The target is the beta-lactams repressor, or possibly one domain of it, and the binder is a nanobody.

Target sequence: MKISKLPEAELKVMRYICEANKVLTSRELVAAMEEKYEWNESTTFTVLKRLERREFLSTEKIGKLTHYNILVKEKKYLRFETKEFLKNIHKNSISSLMSALHGEDDEVDEDKLSELEEYFKNLK

Starting nanobody: QVQLVESGGGLVQPGGSLRLSCAASGRTSGRISFSRMAWFRQAPGQGLEAVATISVIFKYAYYADSVKGRFTISRDNSKNTLYLQMNSLRAEDTAVYYCAADTFEPSGKVYWGQGTLVTVSS

Structure prediction before any mutation:
Amino acid sequence: MKISKLPEAELKVMRYICEANKVLTSRELVAAMEEKYEWNESTTFTVLKRLERREFLSTEKIGKLTHYNILVKEKKYLRFETKEFLKNIHKNSISSLMSALHGEDDEVDEDKLSELEEYFKNLK
Amino acid sequence: QVQLVESGGGLVQPGGSLRLSCAASGRTSGRISFSRMAWFRQAPGQGLEAVATISVIFKYAYYADSVKGRFTISRDNSKNTLYLQMNSLRAEDTAVYYCAADTFEPSGKVYWGQGTLVTVSS
Repeated sequence: MKISKLPEAELKVMRYICEANKVLTSRELVAAMEEKYEWNESTTFTVLKRLERREFLSTEKIGKLTHYNILVKEKKYLRFETKEFLKNIHKNSISSLMSALHGEDDEVDEDKLSELEEYFKNLK
Repeated sequence: QVQLVESGGGLVQPGGSLRLSCAASGRTSGRISFSRMAWFRQAPGQGLEAVATISVIFKYAYYADSVKGRFTISRDNSKNTLYLQMNSLRAEDTAVYYCAADTFEPSGKVYWGQGTLVTVSS
């Protein structure tokens, strides 16, 4: 399963679920999101459905209530998010590094260019 | 546009402490929701090194091995300010320290500070 970067609303729900450290029901989640973020019920259900569709959560009906199980644990998502952030940092660093390479004389420094190439080869 | 601004750098003796701060400035700075924030550093003649990162939503932090146990990254939710507490400073910590952050937008845009110099020297 390939993890994708979540929008802010979905991350807020995932944080709450992970922080609670227990299986939560739809009723508990609606109440929590209303209290924390003033979301209406339909907003919370829309976000939960998106998280299920993305396979971050699964559902189980126990009695008349839907229960939400975590499929993508917090640590796994954080590891993914950190890698994506560092990759984006490298994209922006090319522009900053090119400015430093040129200095005020607009000359390319071959040593700095080699550093840039090595930097991208060693992305982890 | 929005820029990150670092402060708190300076000259300190080995074994000393400094606290760096990073805040967003600019016309729309109060409307930006950062997703992850970080401190980077660049020593003379070296490349950019990641020092510490923090997830704004999860409040979970990662540290470079070279600074674990000595540096602490934190964020003040009420002030939307990022901090780096640097203790037990060593000569090899001498560098320009940069603040960086991204948002929740898929574009991958990164906001950078201009840097603050930390010099650890007798």

The site is mostly helical, drawing on target residues from K5 to R15, from E74 to N92, and near the C-terminus. Numbering is sequential along each chain and follows no antibody scheme. Every structure and binding effect described here is computed, and none is an experimental finding. Each mutant is built from and compared with the incumbent, the best design so far.

## Mutant 1: R31G/S55N/D102T

With the starting nanobody as the baseline, R31G/S55N/D102T lowers predicted affinity. It removes charges from CDR1 and CDR3 and puts an amide in CDR2. Neither design is placed reliably on the target, so contacts cannot explain the loss.

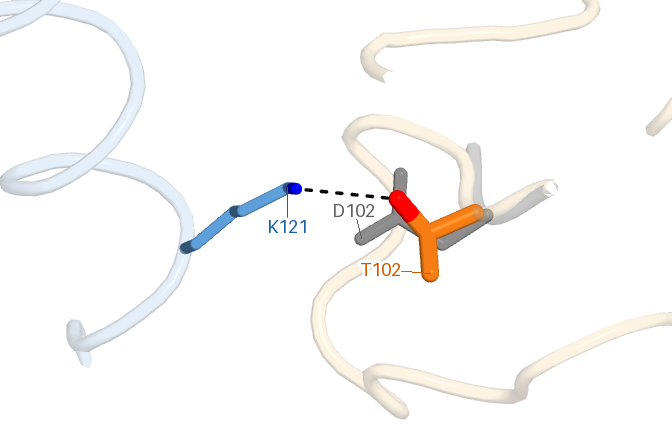
D102T near target K121, with the old binder laid onto the new pose (old side chain gray, new orange, target residues blue). Here and below, any dashes link polar atoms that lie close in one sampled model; the text goes by what most predictions agree on, which may be fewer bonds.

## Mutant 2: R36G/F58M

R36G/F58M versus the incumbent: the predicted advantage goes to the incumbent. CDR1 loses a long, positive side chain and CDR2 an aromatic ring, but without a trustworthy pose the cause stays open.

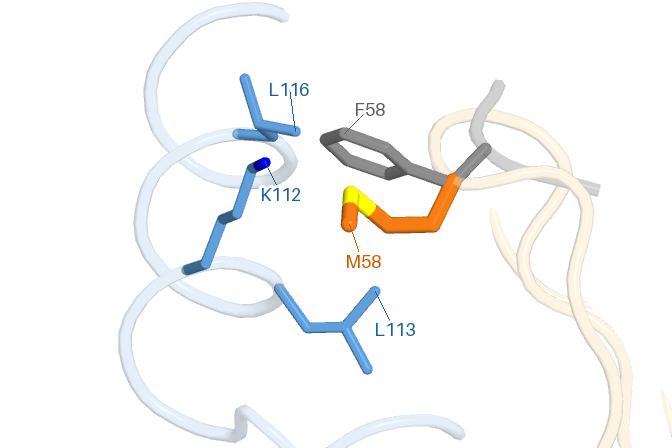
F58M near target K112, L113 and L116, with the old binder laid onto the new pose.

## Mutant 3: D102R

The D102R mutant is expected to bind less strongly. Its placement is again uncertain, though this time a single substitution, a charge reversal in CDR3, is responsible. The starting nanobody remains the incumbent.

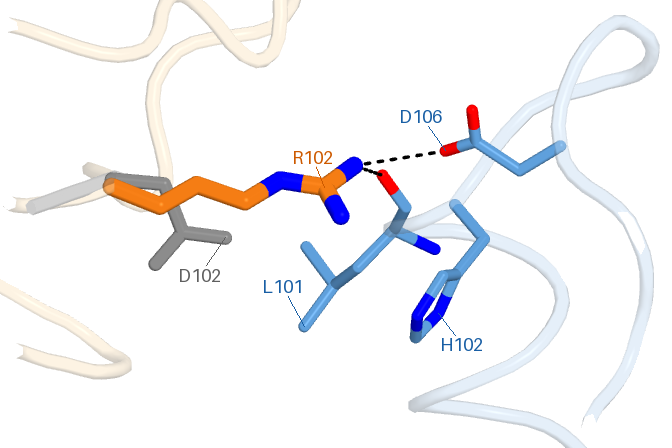
D102R near target L101, H102 and D106, with the old binder laid onto the new pose.

## Mutant 4: K59E/K109V/V110L

Adding K59E/K109V/V110L is predicted to make binding tighter, and a credible pose emerges. In CDR2, E59 forms a salt bridge with target R15, which the old lysine might have repelled. In CDR3, L110 rests against target I89, while V109 finds no lasting partner. The contributions cannot be separated, and all three substitutions carry forward.

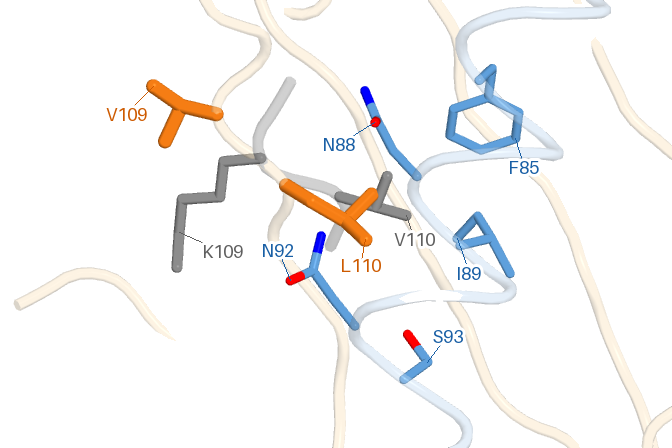
V110L and K109V with target F85, N88, I89 and N92.

## Mutant 5: S55H/I57V/Y60S

Relative to the incumbent, S55H/I57V/Y60S in CDR2 raises modelled affinity. Where S55 only grazes target L78 and E81, the longer H55 lies against L78 and hydrogen-bonds to E81. V57 keeps isoleucine's contacts with target L11 and R15, including a backbone hydrogen bond to R15, but loses K12. S60 merely brushes target L78, whereas tyrosine meets both L78 and K124.

Binder S33 also loses its hydrogen bond to target E8, and binder F104 its contact with target P7. Histidine's reach may outweigh these losses, though it is not tested alone. This mutant becomes the incumbent.

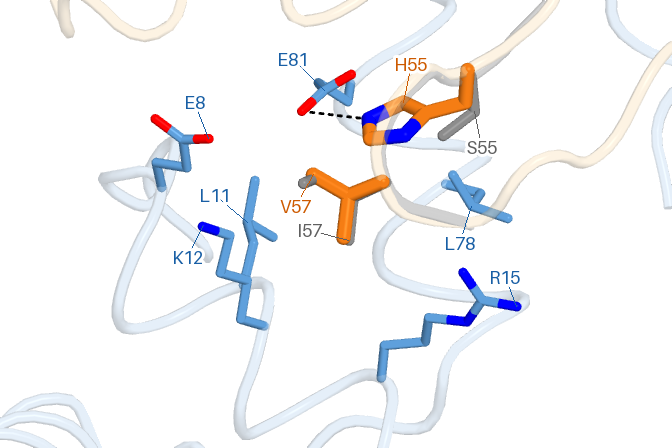
I57V and S55H with target L11, K12, R15, L78 and E81.

## Mutant 6: L110V

L110V versus the incumbent is roughly a tie in computed binding. The shorter CDR3 side chain keeps target I89 and trades F85 for N88, while binder V57 picks up target K12. The exchanges appear to balance, and the incumbent keeps L110.

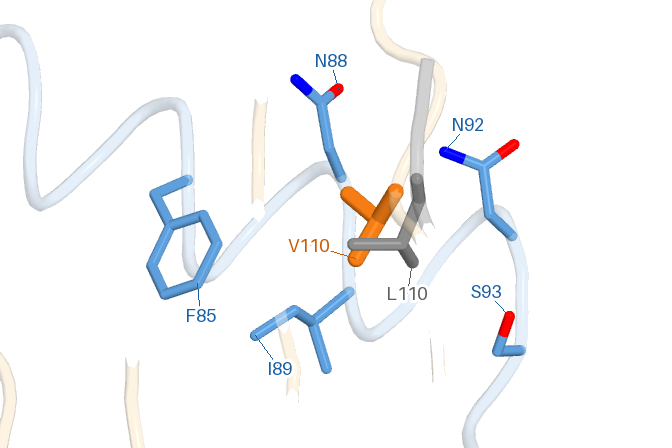
L110V with target F85, N88 and I89.

## Mutant 7: A38F/V57D/F104Y

The A38F/V57D/F104Y mutant is predicted to bind far less strongly, and it has no dependable pose. In the incumbent, A38 in CDR1 meets target F85, V57 meets target L11 and R15, and F104 in CDR3 meets target E8 and L11. A ring replacing alanine may crowd the interface, and aspartate may be costly beside a leucine. None is kept.

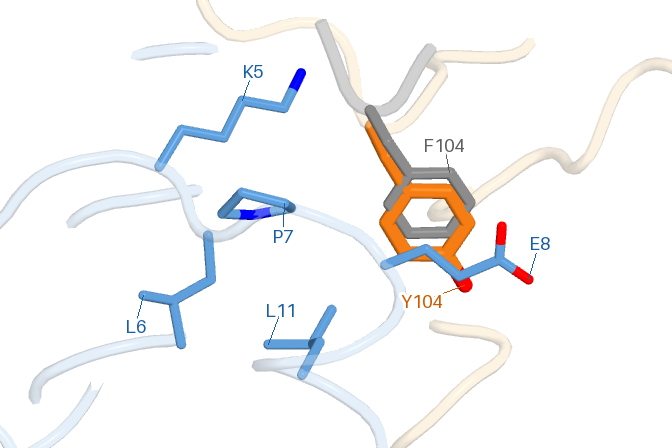
F104Y with target K5, P7, E8 and L11.

## Mutant 8: R36T/Y62I

Adding R36T/Y62I tightens modelled binding. In CDR1, R36 forms a salt bridge with target E81, hydrogen-bonds to T82, and leans on T82 and F85. The compact T36 hydrogen-bonds to E81 and keeps F85. In CDR2, I62 settles against target T82, whereas tyrosine only skims L78 and K124.

The pose shifts, and framework W112 loses target S93. Smaller side chains may let the surfaces fit well enough to repay a lost salt bridge. Both substitutions carry forward.

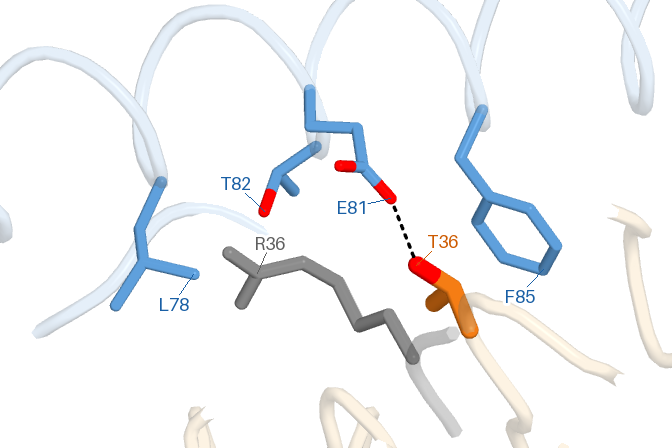
R36T with target L78, E81, T82 and F85.

## Mutant 9: F58D/G108Q/L110Y

Against the incumbent, F58D/G108Q/L110Y sharply lowers predicted affinity and leaves the placement unresolved. Binder F58 normally nestles among target L11, M14, R15, E74, Y77 and L78, and a small, charged aspartate is probably a poor filler there. The CDR3 substitutions add bulk where G108 grazes target N88 and L110 meets F85, I89 and N92, so they may share the blame. The incumbent stands.

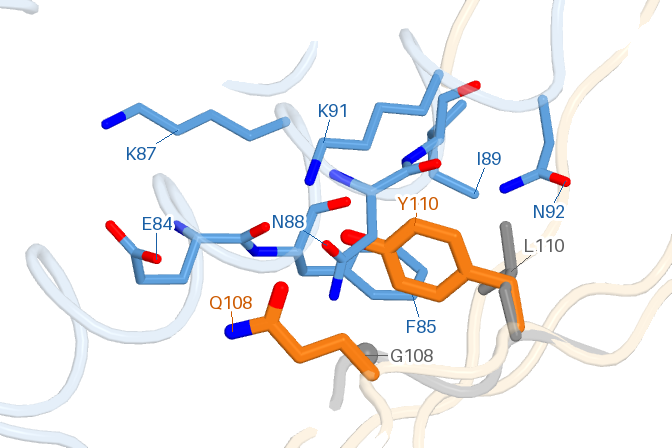
L110Y and G108Q near target F85, N88, I89 and N92, with the mutant laid onto the earlier design's pose.

## Mutant 10: T53M/V57Y/D102Y

T53M/V57Y/D102Y versus the incumbent: a large predicted advantage to the incumbent. In CDR2, M53 adds target T82 and L86 to threonine's contact with F85, while Y57 loses target L11 and hydrogen-bonds to E8. Y102 gains a hydrogen bond to target N88 but gives up aspartate's salt bridge with K5. Elsewhere, binder S35 and H55 gain hydrogen bonds, while T36 loses its bond to target E81.

New contacts thus need not mean improvement. The lost salt bridge may matter, which would fit the D102R result, but it is not isolated here.

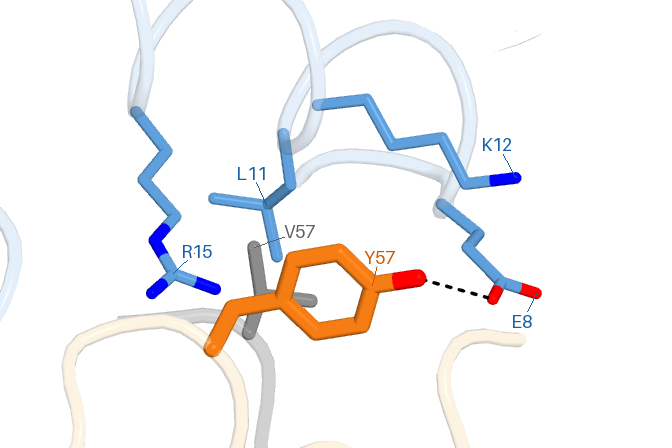
V57Y with target E8, L11, K12 and R15.

## Mutant 11: V57W/I62T/G108H

The V57W/I62T/G108H mutant is expected to bind much less strongly, and it cannot be placed with confidence. Tryptophan may be too large for valine's seat against target L11, K12 and R15. Threonine also offers target T82 less nonpolar surface, and histidine adds bulk near target N88. The incumbent is unchanged.

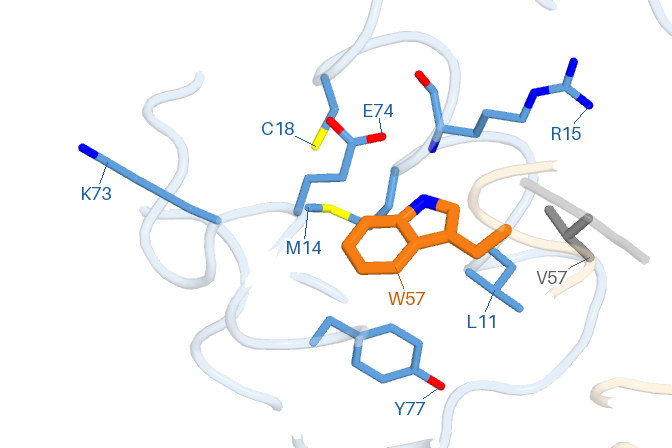
V57W with target L11, M14, R15 and Y77.

## Mutant 12: S33D/F104Y/L110W

Adding S33D/F104Y/L110W makes computed binding far weaker. In CDR1, serine's hydrogen bond to target E8 gives way to a negative charge beside that glutamate, a likely source of repulsion. Y104 keeps target E8 and L11, while W110 holds target I89 and gains N88 but loses F85 and N92. The pose shifts, and binder S35 gains a hydrogen bond to target K5. The mutant is dropped.

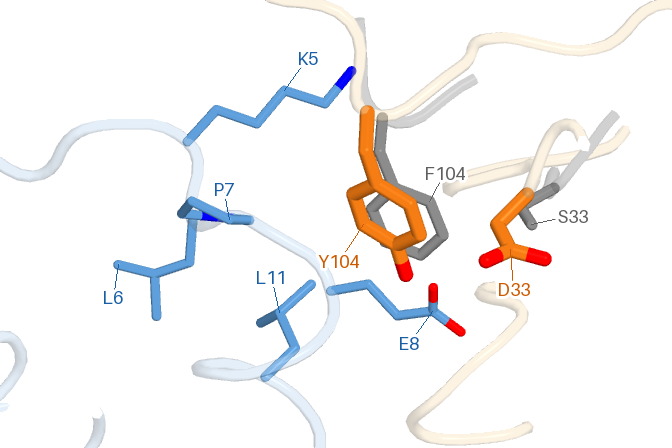
F104Y and S33D with target K5, E8 and L11.

## Mutant 13: T36F/H55Y/A100Q

With the incumbent as the baseline, T36F/H55Y/A100Q greatly lowers predicted affinity, and no reliable pose remains. Binder T36 and H55, both hydrogen-bond partners of target E81, give way to larger aromatics. Glutamine also enlarges a CDR3 position that lightly touches target F85 and I89. Lost bonds and crowding are both plausible, and nothing carries forward.

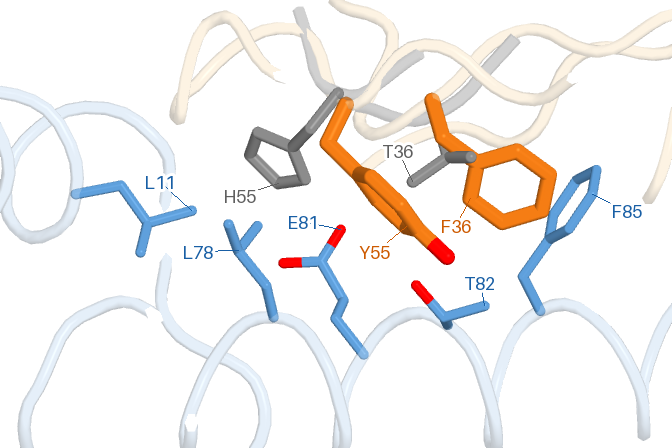
H55Y and T36F near target L78, E81, T82 and F85, with the mutant laid onto the earlier design's pose.

## Mutant 14: L110V

The L110V mutant is now predicted to bind more strongly, and it becomes the incumbent. Valine keeps target F85 and I89 and exchanges N92 for N88, while the pose shifts and binder I62 leaves target T82. In mutant 6, before R36T/Y62I, the same substitution loses F85 and only ties. Retaining that contact may be the difference, and a substitution's value evidently depends on the rest of the binder.

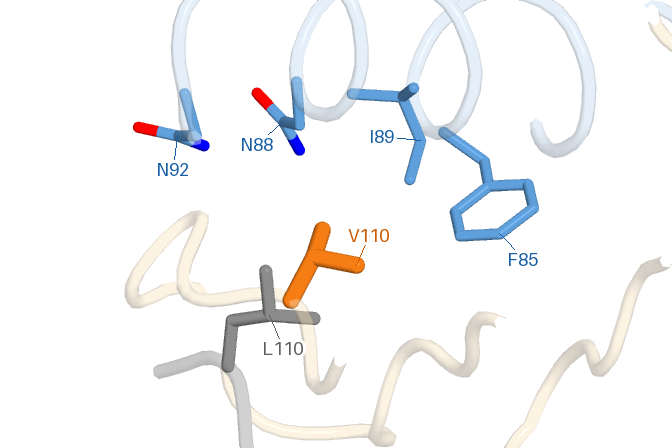
L110V with target F85, N88, I89 and N92.

## Mutant 15: H55Y

Adding H55Y alone is expected to weaken binding. Tyrosine still lies against target L78 but hydrogen-bonds to T82 instead of E81. Binder F58 also loses target Y77, and binder F104 loses target L11, suggesting that the larger ring disturbs packing beyond its own position. H55 stays.

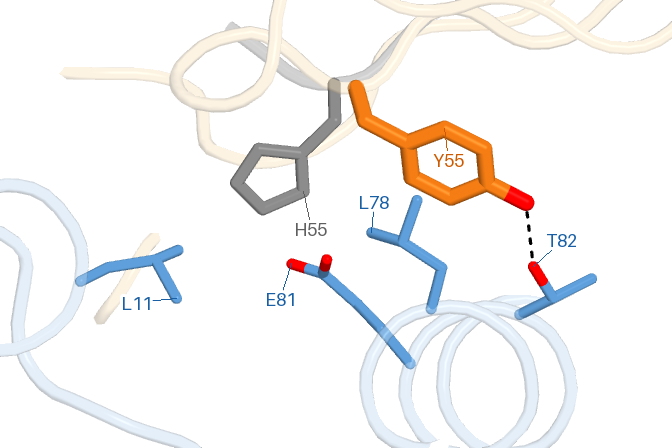
H55Y with target L11, L78, E81 and T82.

## What the target asks of a binder

Mutant 14 is the best design overall, with far better predicted binding than the start and a moderately confident interface. It carries R36T/S55H/I57V/K59E/Y60S/Y62I/K109V, with position 110 back at valine.

Final sequence: QVQLVESGGGLVQPGGSLRLSCAASGRTSGRISFSTMAWFRQAPGQGLEAVATIHVVFESAIYADSVKGRFTISRDNSKNTLYLQMNSLRAEDTAVYYCAADTFEPSGVVYWGQGTLVTVSS

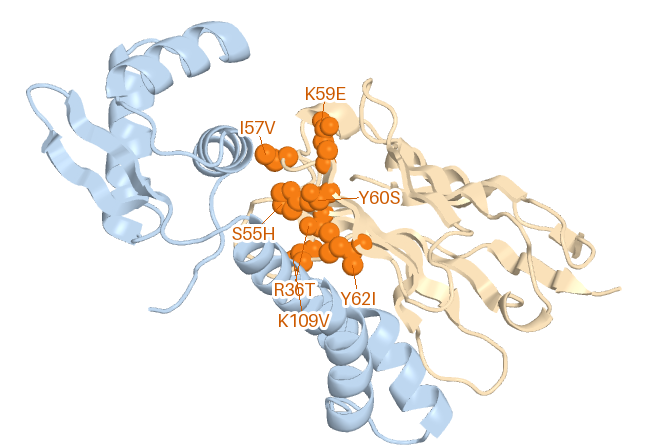
The final complex, with the target pale blue, the binder pale orange and side chains that differ from the start as orange spheres.

The predictions favor nonpolar cover over two patches. Binder V57, F58 and F104 gather around target L11, with F58 reaching Y77 and L78. Binder T36, A38 and V110, with framework F40 and W112, cover the patch formed by target F85 and I89, while binder I62 meets target L123.

Around these patches, they favor matched polar partners: acidic E59 and D102 for target R15 and K5, modestly sized hydrogen-bonding T36 and H55 for target E81, and S60 for target E74.

They disfavor arginine at binder position 102 and tyrosine at 55, each tested alone. With less certainty, because the substitutions come in groups, they also argue against aspartate at 33, 57 or 58 and large aromatics at 36, 38, 57 or 110.